# Designing a minibinder against bacterial ribonuclease H

Our target was a bacterial ribonuclease H, with this sequence: MNDTQLMVFTDGGCSGNPGPGGWAYLIVCESRGIIDEKWGAEQLTTNNRMELSAAVEALEAVLVDPSLRTVAITLYTDSQYVQKGITSWIHGWKRNGWKTSNKEPVKNQDLWQKLDQLANTLQVEWRWVKGHAGHEYNERVDRLTQEAIASLCNRIDRPC

We started from this minibinder: VLELEKLFEGSGFAWARYELRRLVRAYRRGELTRAEFRRLFARLVERVEANAREEEAEIRAAQ

Modelled complex:
Amino acid sequence: MNDTQLMVFTDGGCSGNPGPGGWAYLIVCESRGIIDEKWGAEQLTTNNRMELSAAVEALEAVLVDPSLRTVAITLYTDSQYVQKGITSWIHGWKRNGWKTSNKEPVKNQDLWQKLDQLANTLQVEWRWVKGHAGHEYNERVDRLTQEAIASLCNRIDRPC
Amino acid sequence: VLELEKLFEGSGFAWARYELRRLVRAYRRGELTRAEFRRLFARLVERVEANAREEEAEIRAAQ
């Protein structure tokens, strides 16, 4: 691949917190547009877990593709949880055995450990995007997340 | 309808916009009275606010 970077767009959310949730990502390169998209859903999860899942799933998809994994990545998220965790909190967690200041186990450790490994293996620049920014890719990933959550409502025959 | 959707625009709550569209569709099909629609919409707003508070609390607790 001759592209100088990949753009990764992520989104996640829950209709209850905790409650039914979904996540989605897009992987975009300038020369080809959207080269991958995926979504998933979980019955009992949280907003933060779904945002984290979207980032992990996207970076795993990059890692397993030999043509992509050496390309620099700009990852867009509107999650302060993901941003603060991967840029700041994780350093302390790794040193203190994954405990909060209240000595409680850090939530979502399984996903945080994966994200840390991925961020150290791939060339990732994190960009914070405030809410629904109006860019077509942000709008698309938001719609995929809506559809992921809706898929759970139809299966359970109850309103979200 | 367009004015109501703006309440959730840029919020990151895709599920809330989905649920709003369901309520609007049901109202337009005559499946809900105006009073029922208003009541369900108020409940949706309450759910959005509760969801946001819980997320913020989790972020504080992560430290």

Every structure and binding effect I describe here was predicted by computation, and none was measured in a laboratory.

## The third helix and the target's asparagines

Round 1 made a single change, N51S, in the binder's third helix. The asparagine had hydrogen-bonded to the target's N47 and C14 backbone, and rested against its N17. With N51S, the predicted association with the target seemed to deteriorate. The variant could not be placed on the target reliably, so I had no new contacts to inspect. Serine is shorter, and in this setting it may have fallen short of those partners. The starting design remained the running best.

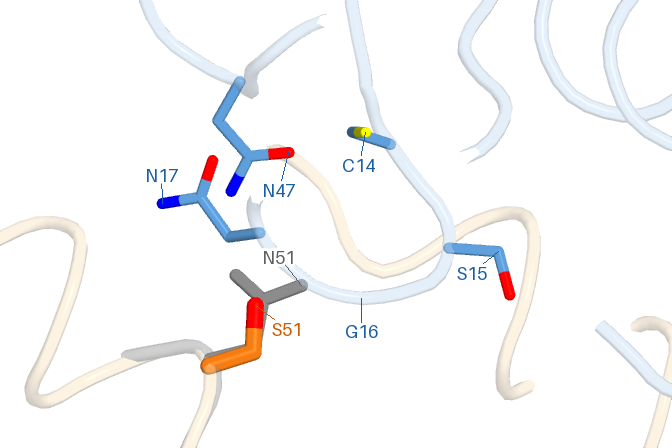
N51S near the target's C14, N17 and N47, with the old side chain in gray, the new one in orange and target residues in blue. These views use one predicted model apiece and draw its polar contacts as dashes; the text counts only contacts that most of the models share.

Round 2 combined R22P, E58K and A62L. R22, in the binder's second helix, had only grazed the target's C160. In the third helix, E58 had hydrogen-bonded to target N48, while A62 lay against target W89 and bonded to W93 through its backbone. If I had to sum up the prediction briefly, it would be far worse. No trustworthy complex emerged. A proline within a helix, a reversed charge and added bulk were all plausible culprits, and this round could not separate them.

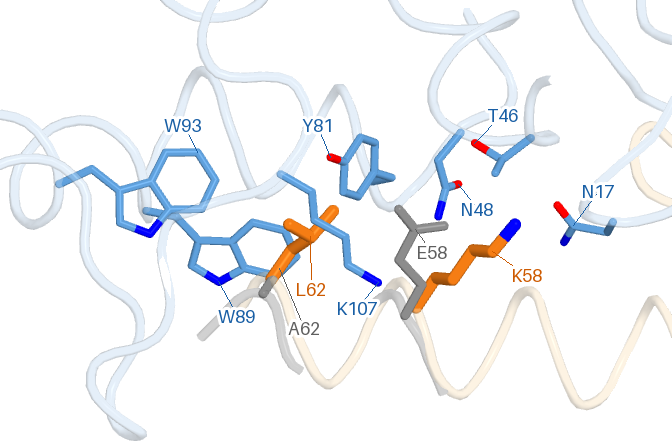
A62L and E58K, laid onto the earlier design's pose, near the target's N48, W89 and W93.

Round 3 tried E55P alone. This third-helix glutamate had touched and hydrogen-bonded to the target's N47. The computed verdict on the change was strongly destabilizing for binding, and the binder's position again became uncertain. Proline has no polar side chain to offer an asparagine and no backbone NH to sustain a helix, so it probably cost both a contact and local structure.

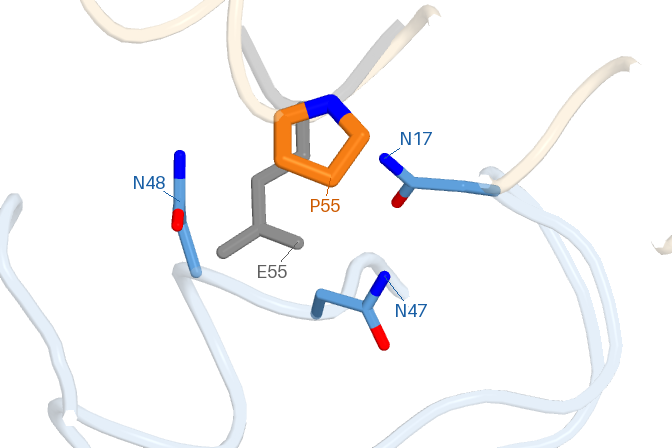
E55P beside the target's N17, N47 and N48.

Round 4 brought R22H, I59V and Q63D. Binder R22 had little contact to lose, but I59 had packed against the target's Y81 and W89, and the terminal Q63 had touched target W89 and made a backbone hydrogen bond with S101. This variant was one to drop, as it was predicted to bind worse. With no dependable pose, I could only suspect that shortening side chains beside those aromatic rings, and adding a charge there, had weakened the packing.

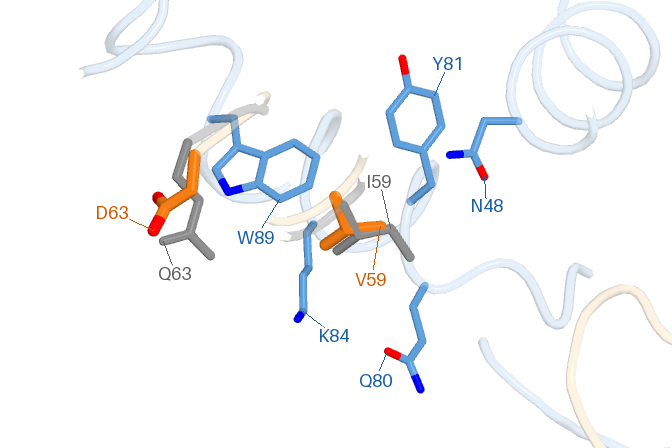
I59V and Q63D near the target's Y81, K84 and W89.

In round 5 we came to E54Y, also in the third helix, where glutamate had leaned on the target's N17 alone. When its effect on binding was computed, the call was strongly favorable. The tyrosine kept that contact and extended across the target's P18 and T46, while binder E58 shifted its packing from target N48 to T46. A broad ring probably covered this loop surface better than a flexible, charged chain could. Here the credit belonged to one change, and E54Y became the running best.

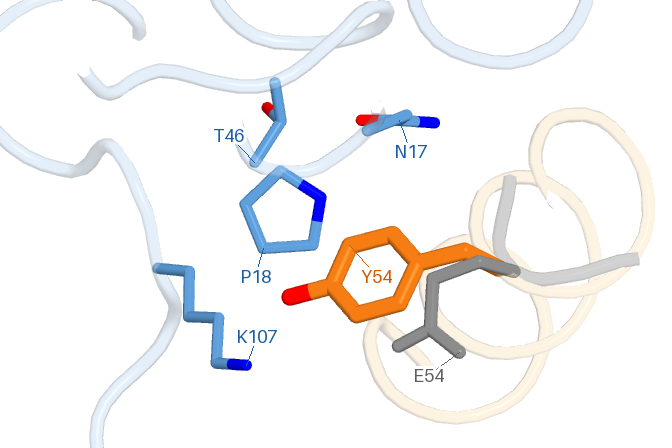
E54Y with the target's N17, P18 and T46.

## The binder's loop and its flanking contacts

Round 6 combined G10Y and S11R, in the loop after the binder's first helix, with I59V. G10 had brushed the target's D78, S11 had hydrogen-bonded to its E51 and D78, and I59 had sat against its Y81 and W89. With these changes, the modelled association seemed to weaken. Y10 found no lasting partner, R11 hardly reached D78, and V59 kept both aromatic neighbors. You might have expected arginine to suit an acidic patch, but it did not reproduce the serine's bonds, and that loss may have mattered.

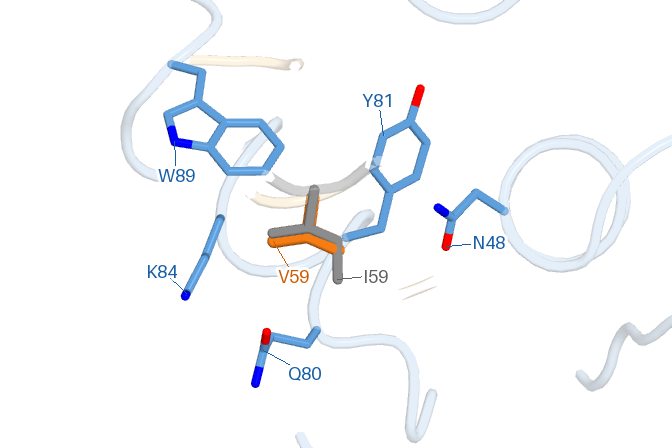
I59V near the target's Q80, Y81 and W89.

Round 7 tested R17M, E55Q and I59V. R17, in the binder's second helix, had formed a salt bridge with target D142; E55 had bonded to target N47, and I59 had packed on target Y81 and W89. In a word, the prediction was worse. M17 made no persistent contact, Q55 switched its bond to target N48, and V59 retained its partners. Elsewhere, contacts came and went, with binder S11 losing its hold on target D78. The missing salt bridge was a reasonable suspect, although valine 59 had now appeared in several losing combinations without being tested alone.

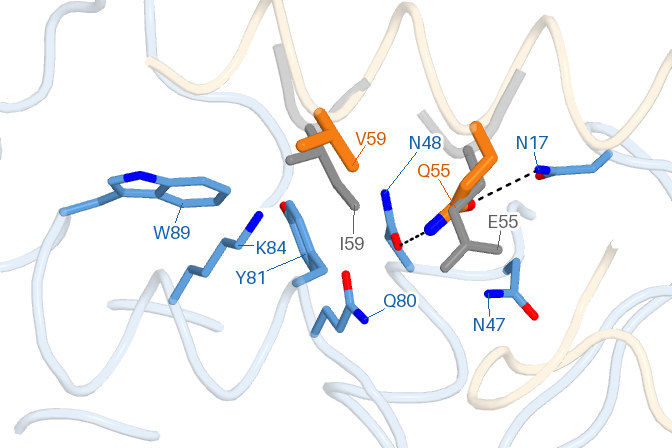
I59V and E55Q near the target's N47, N48, Y81 and W89.

Round 8 put E55Q together with E58F and Q63V. The binder's two glutamates had hydrogen-bonded to target N47 and N48, respectively, with E58 also touching T46, and binder Q63 had met target W89 and S101. The predicted verdict was severely destabilizing for binding, and no convincing pose was found. My reading was that removing both acids, and putting a nonpolar ring in place of one, left this polar stretch of the target poorly matched.

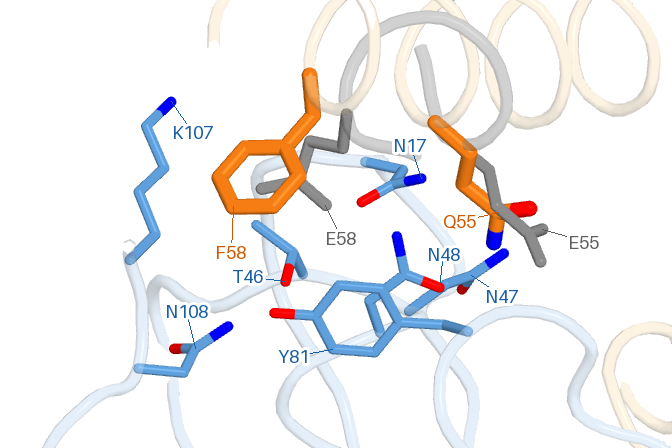
E58F and E55Q, laid onto the earlier design's pose, near the target's T46, N47 and N48.

Round 9 was E9Q, in the binder's first helix, where the glutamate had no regular target partner. For this variant the prediction was essentially no gain, no loss. Glutamine just skimmed the target's G131 and H132, which suggested a peripheral position. Binder N51 also lost hydrogen bonds to target N17 and N47, and the contacts did not explain why that cost so little. The running best kept E9.

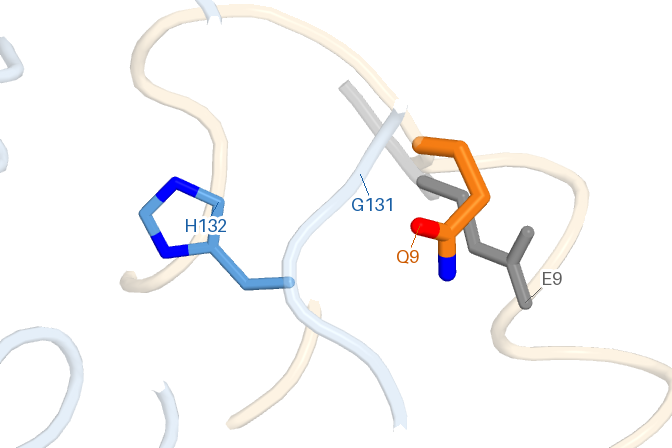
E9Q beside the target's G131 and H132.

## Around the target's C14 and its aromatic patch

Round 10 introduced G12Q, W15T and N51Q. The backbone of binder G12 had bonded to target E51. W15, in the second helix, had covered target C14, S15 and I149 and bonded to the C14 backbone, while binder N51 had bonded to target C14, N17 and N47. The computed call on binding was strongly unfavorable. Q12 had no stable contact, T15 touched target S15 and bonded to Q146, and Q51 kept only its bond to C14 and packing on N17. The whole binder shifted, breaking its R17 salt bridge to target D142. Losing a flexible glycine and much of the bulk at position 15 may together have unseated it.

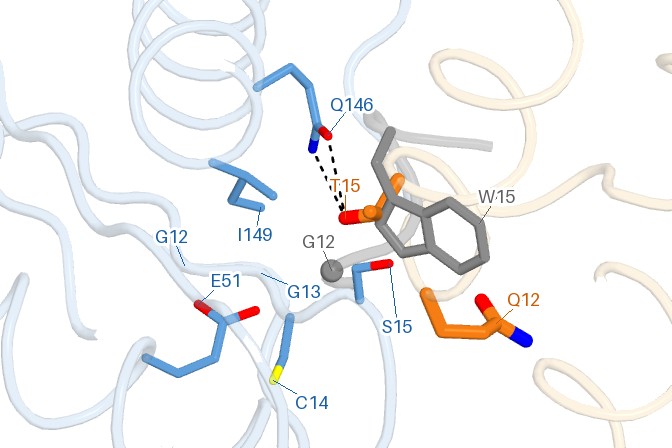
W15T and G12Q near the target's C14, S15, E51, Q146 and I149.

Round 11 combined F13L, W15M and A61Y. F13, in the binder's loop, had scarcely met target N47, and A61, in the third helix, had scarcely met target T100. W15 had been lying across target C14, S15 and I149. With this trio, the predicted association seemed to improve. L13 had no consistent partner, but M15 settled against the target's S15, Q146, I149 and A150. Y61 reached the target's T100, E104, P105 and K107, hydrogen-bonding to the P105 backbone. Binder G12 gained a backbone bond to target C14, though binder S11 and N51 gave up hydrogen bonds. The flexible methionine and the far-reaching tyrosine were both plausible contributors, but neither was isolated. All three changes entered the running best.

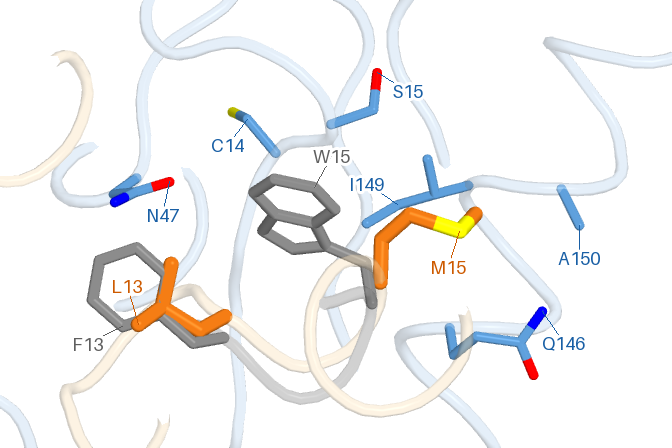
W15M and F13L near the target's S15, N47, Q146, I149 and A150.

Round 12 returned to the binder's loop with S11E, where serine now simply rested against target D78. My one-word summary of the prediction would be worse. Glutamate kept that contact and added hydrogen bonds to target Q80, but the bond from binder G12 to target C14 disappeared, as did the packing of binder A14 on target D142 and T145. Acid beside acid may have been costly. Since arginine here had also been part of a losing variant, though, I suspected more generally that a long side chain displaced the loop.

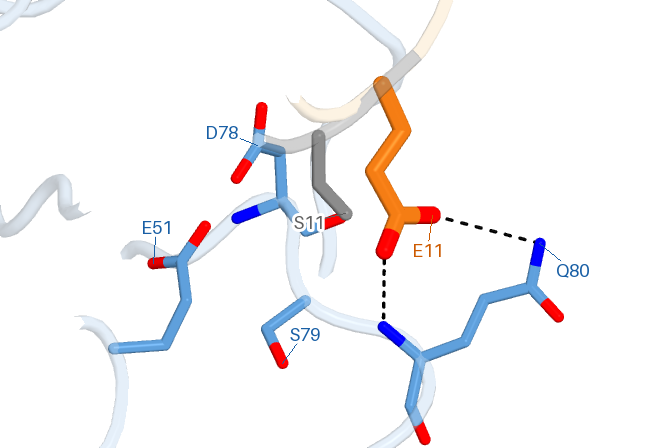
S11E near the target's E51, D78 and Q80.

Round 13 tried A62Q, replacing the binder alanine that touched target W89 and bonded through its backbone to W93. The computed verdict was about neutral for binding. Glutamine reached the target's Y81, W89, W93 and K107, adding hydrogen bonds to Y81 and the K107 backbone, while binder E55 lost its bond to target N48. So a richer set of contacts brought no clear gain, perhaps because burying a polar amide offset the benefit. The running best kept alanine.

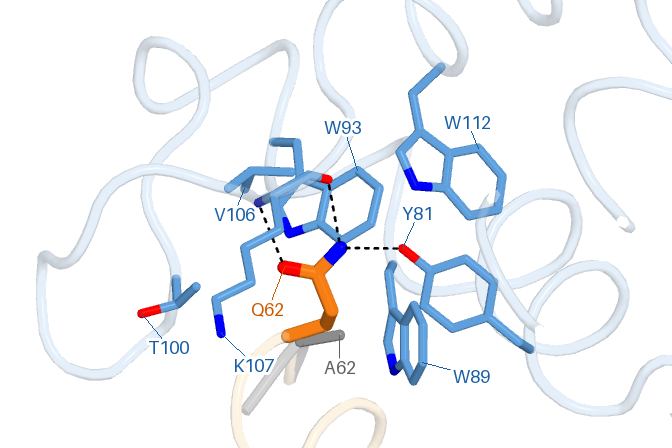
A62Q among the target's Y81, W89, W93 and K107.

## The polar face of the third helix

Round 14 brought N51S, E55D and I59L. At this stage, binder N51 had been touching target N17 and bonding to N47, E55 bonding to target N48, and I59 packing on target W89. This variant was a keeper, predicted to bind better. S51 and D55 each hydrogen-bonded to both N17 and N47 of the target, and L59 contacted its Y81 as well as W89. Remember that N51S had hurt on its own in the starting design. Its value may have depended on its neighbors, with the shorter serine and aspartate fitting together, or the other changes may have outweighed a cost. All three were carried into the running best.

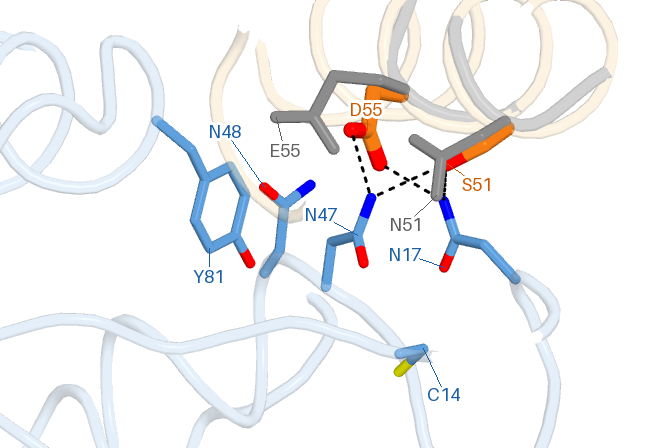
E55D and N51S near the target's N17, N47 and N48.

Round 15 combined R17P, D55N and A62L. Binder R17 had touched target H132 and paired with D142, D55 had bonded to target N17 and N47, and A62 had met target W89 and W93. Evaluated for predicted binding, the set was strongly unfavorable. P17 lost steady contact with the target, and N55 kept only the bond to target N17. L62 spread across the target's Y81, W89, W93 and V106, but binder A14 came away from target D142 and T145. Proline was my leading suspect, since it removed the salt bridge and could distort the second helix.

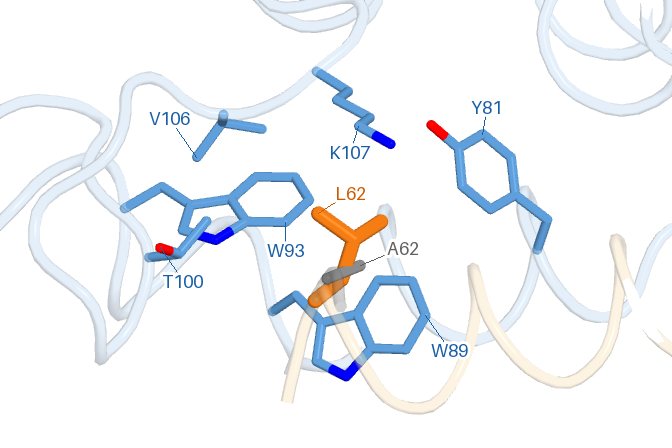
A62L among the target's Y81, W89, W93 and V106.

Round 16 tested E9Y, E19K and D55N. Binder E9 had lightly touched target G131 and H132, E19 in the second helix had rested on target C160, and D55 had bridged target N17 and N47. With these changes, the computed association seemed to deteriorate. Y9 only brushed H132, and K19 kept C160 while adding a bond to target S15. N55 again bonded only to N17, and binder S51 lost its bond to N47 too. Binder G12 and R47 also lost bonds to the target's backbone. The repeated loss at N47 suggested that aspartate, which accepts hydrogen bonds at both oxygens, suited this site better than asparagine, although D55N was never tried alone.

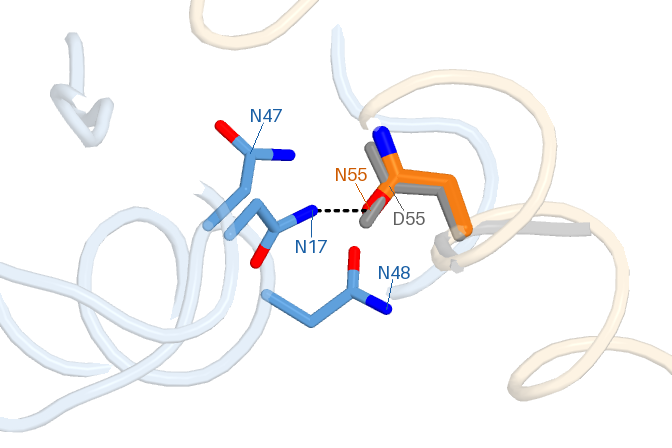
D55N beside the target's N17, N47 and N48.

## What this target asks of a binder

The best design overall came from round 14 and carried F13L, W15M, N51S, E54Y, E55D, I59L and A61Y. It was predicted to bind far better than the start, with a confidently modelled interface.

Here is its sequence: VLELEKLFEGSGLAMARYELRRLVRAYRRGELTRAEFRRLFARLVERVEASARYDEAELRYAQ

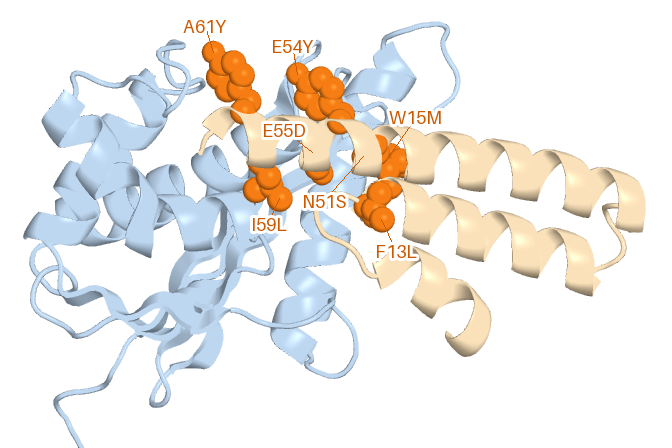
The final complex, with the target in pale blue, the binder in pale orange and side chains that differ from the start as orange spheres.

The clearest thing the predictions favored was tyrosine at binder position 54, covering the target's N17, P18 and T46. Around it, with evidence from combined changes only, they favored short polar residues, S51 and D55, facing the target's N17 and N47. The same caution applied to L59 against the target's Y81 and W89, and to Y61 along its loop from T100 to K107. Binder E58 stayed acidic, bonding to target N48 and pairing with K107, while alanine sufficed at position 62.

On the other side of the interface, the favored binder kept a small S11 and G12 near the target's D78 and C14. It placed a flexible, hydrophobic M15 against the target's I149 and A150, and kept R17 paired with target D142.

The predictions argued against proline in the contacting helices and long side chains at binder position 11. Combinations that removed R17, put valine at 59, or took away the acid at 55 or 58 also fared poorly. Extra contacts at a single position were not enough: the predictions favored them when the binder as a whole stayed well seated.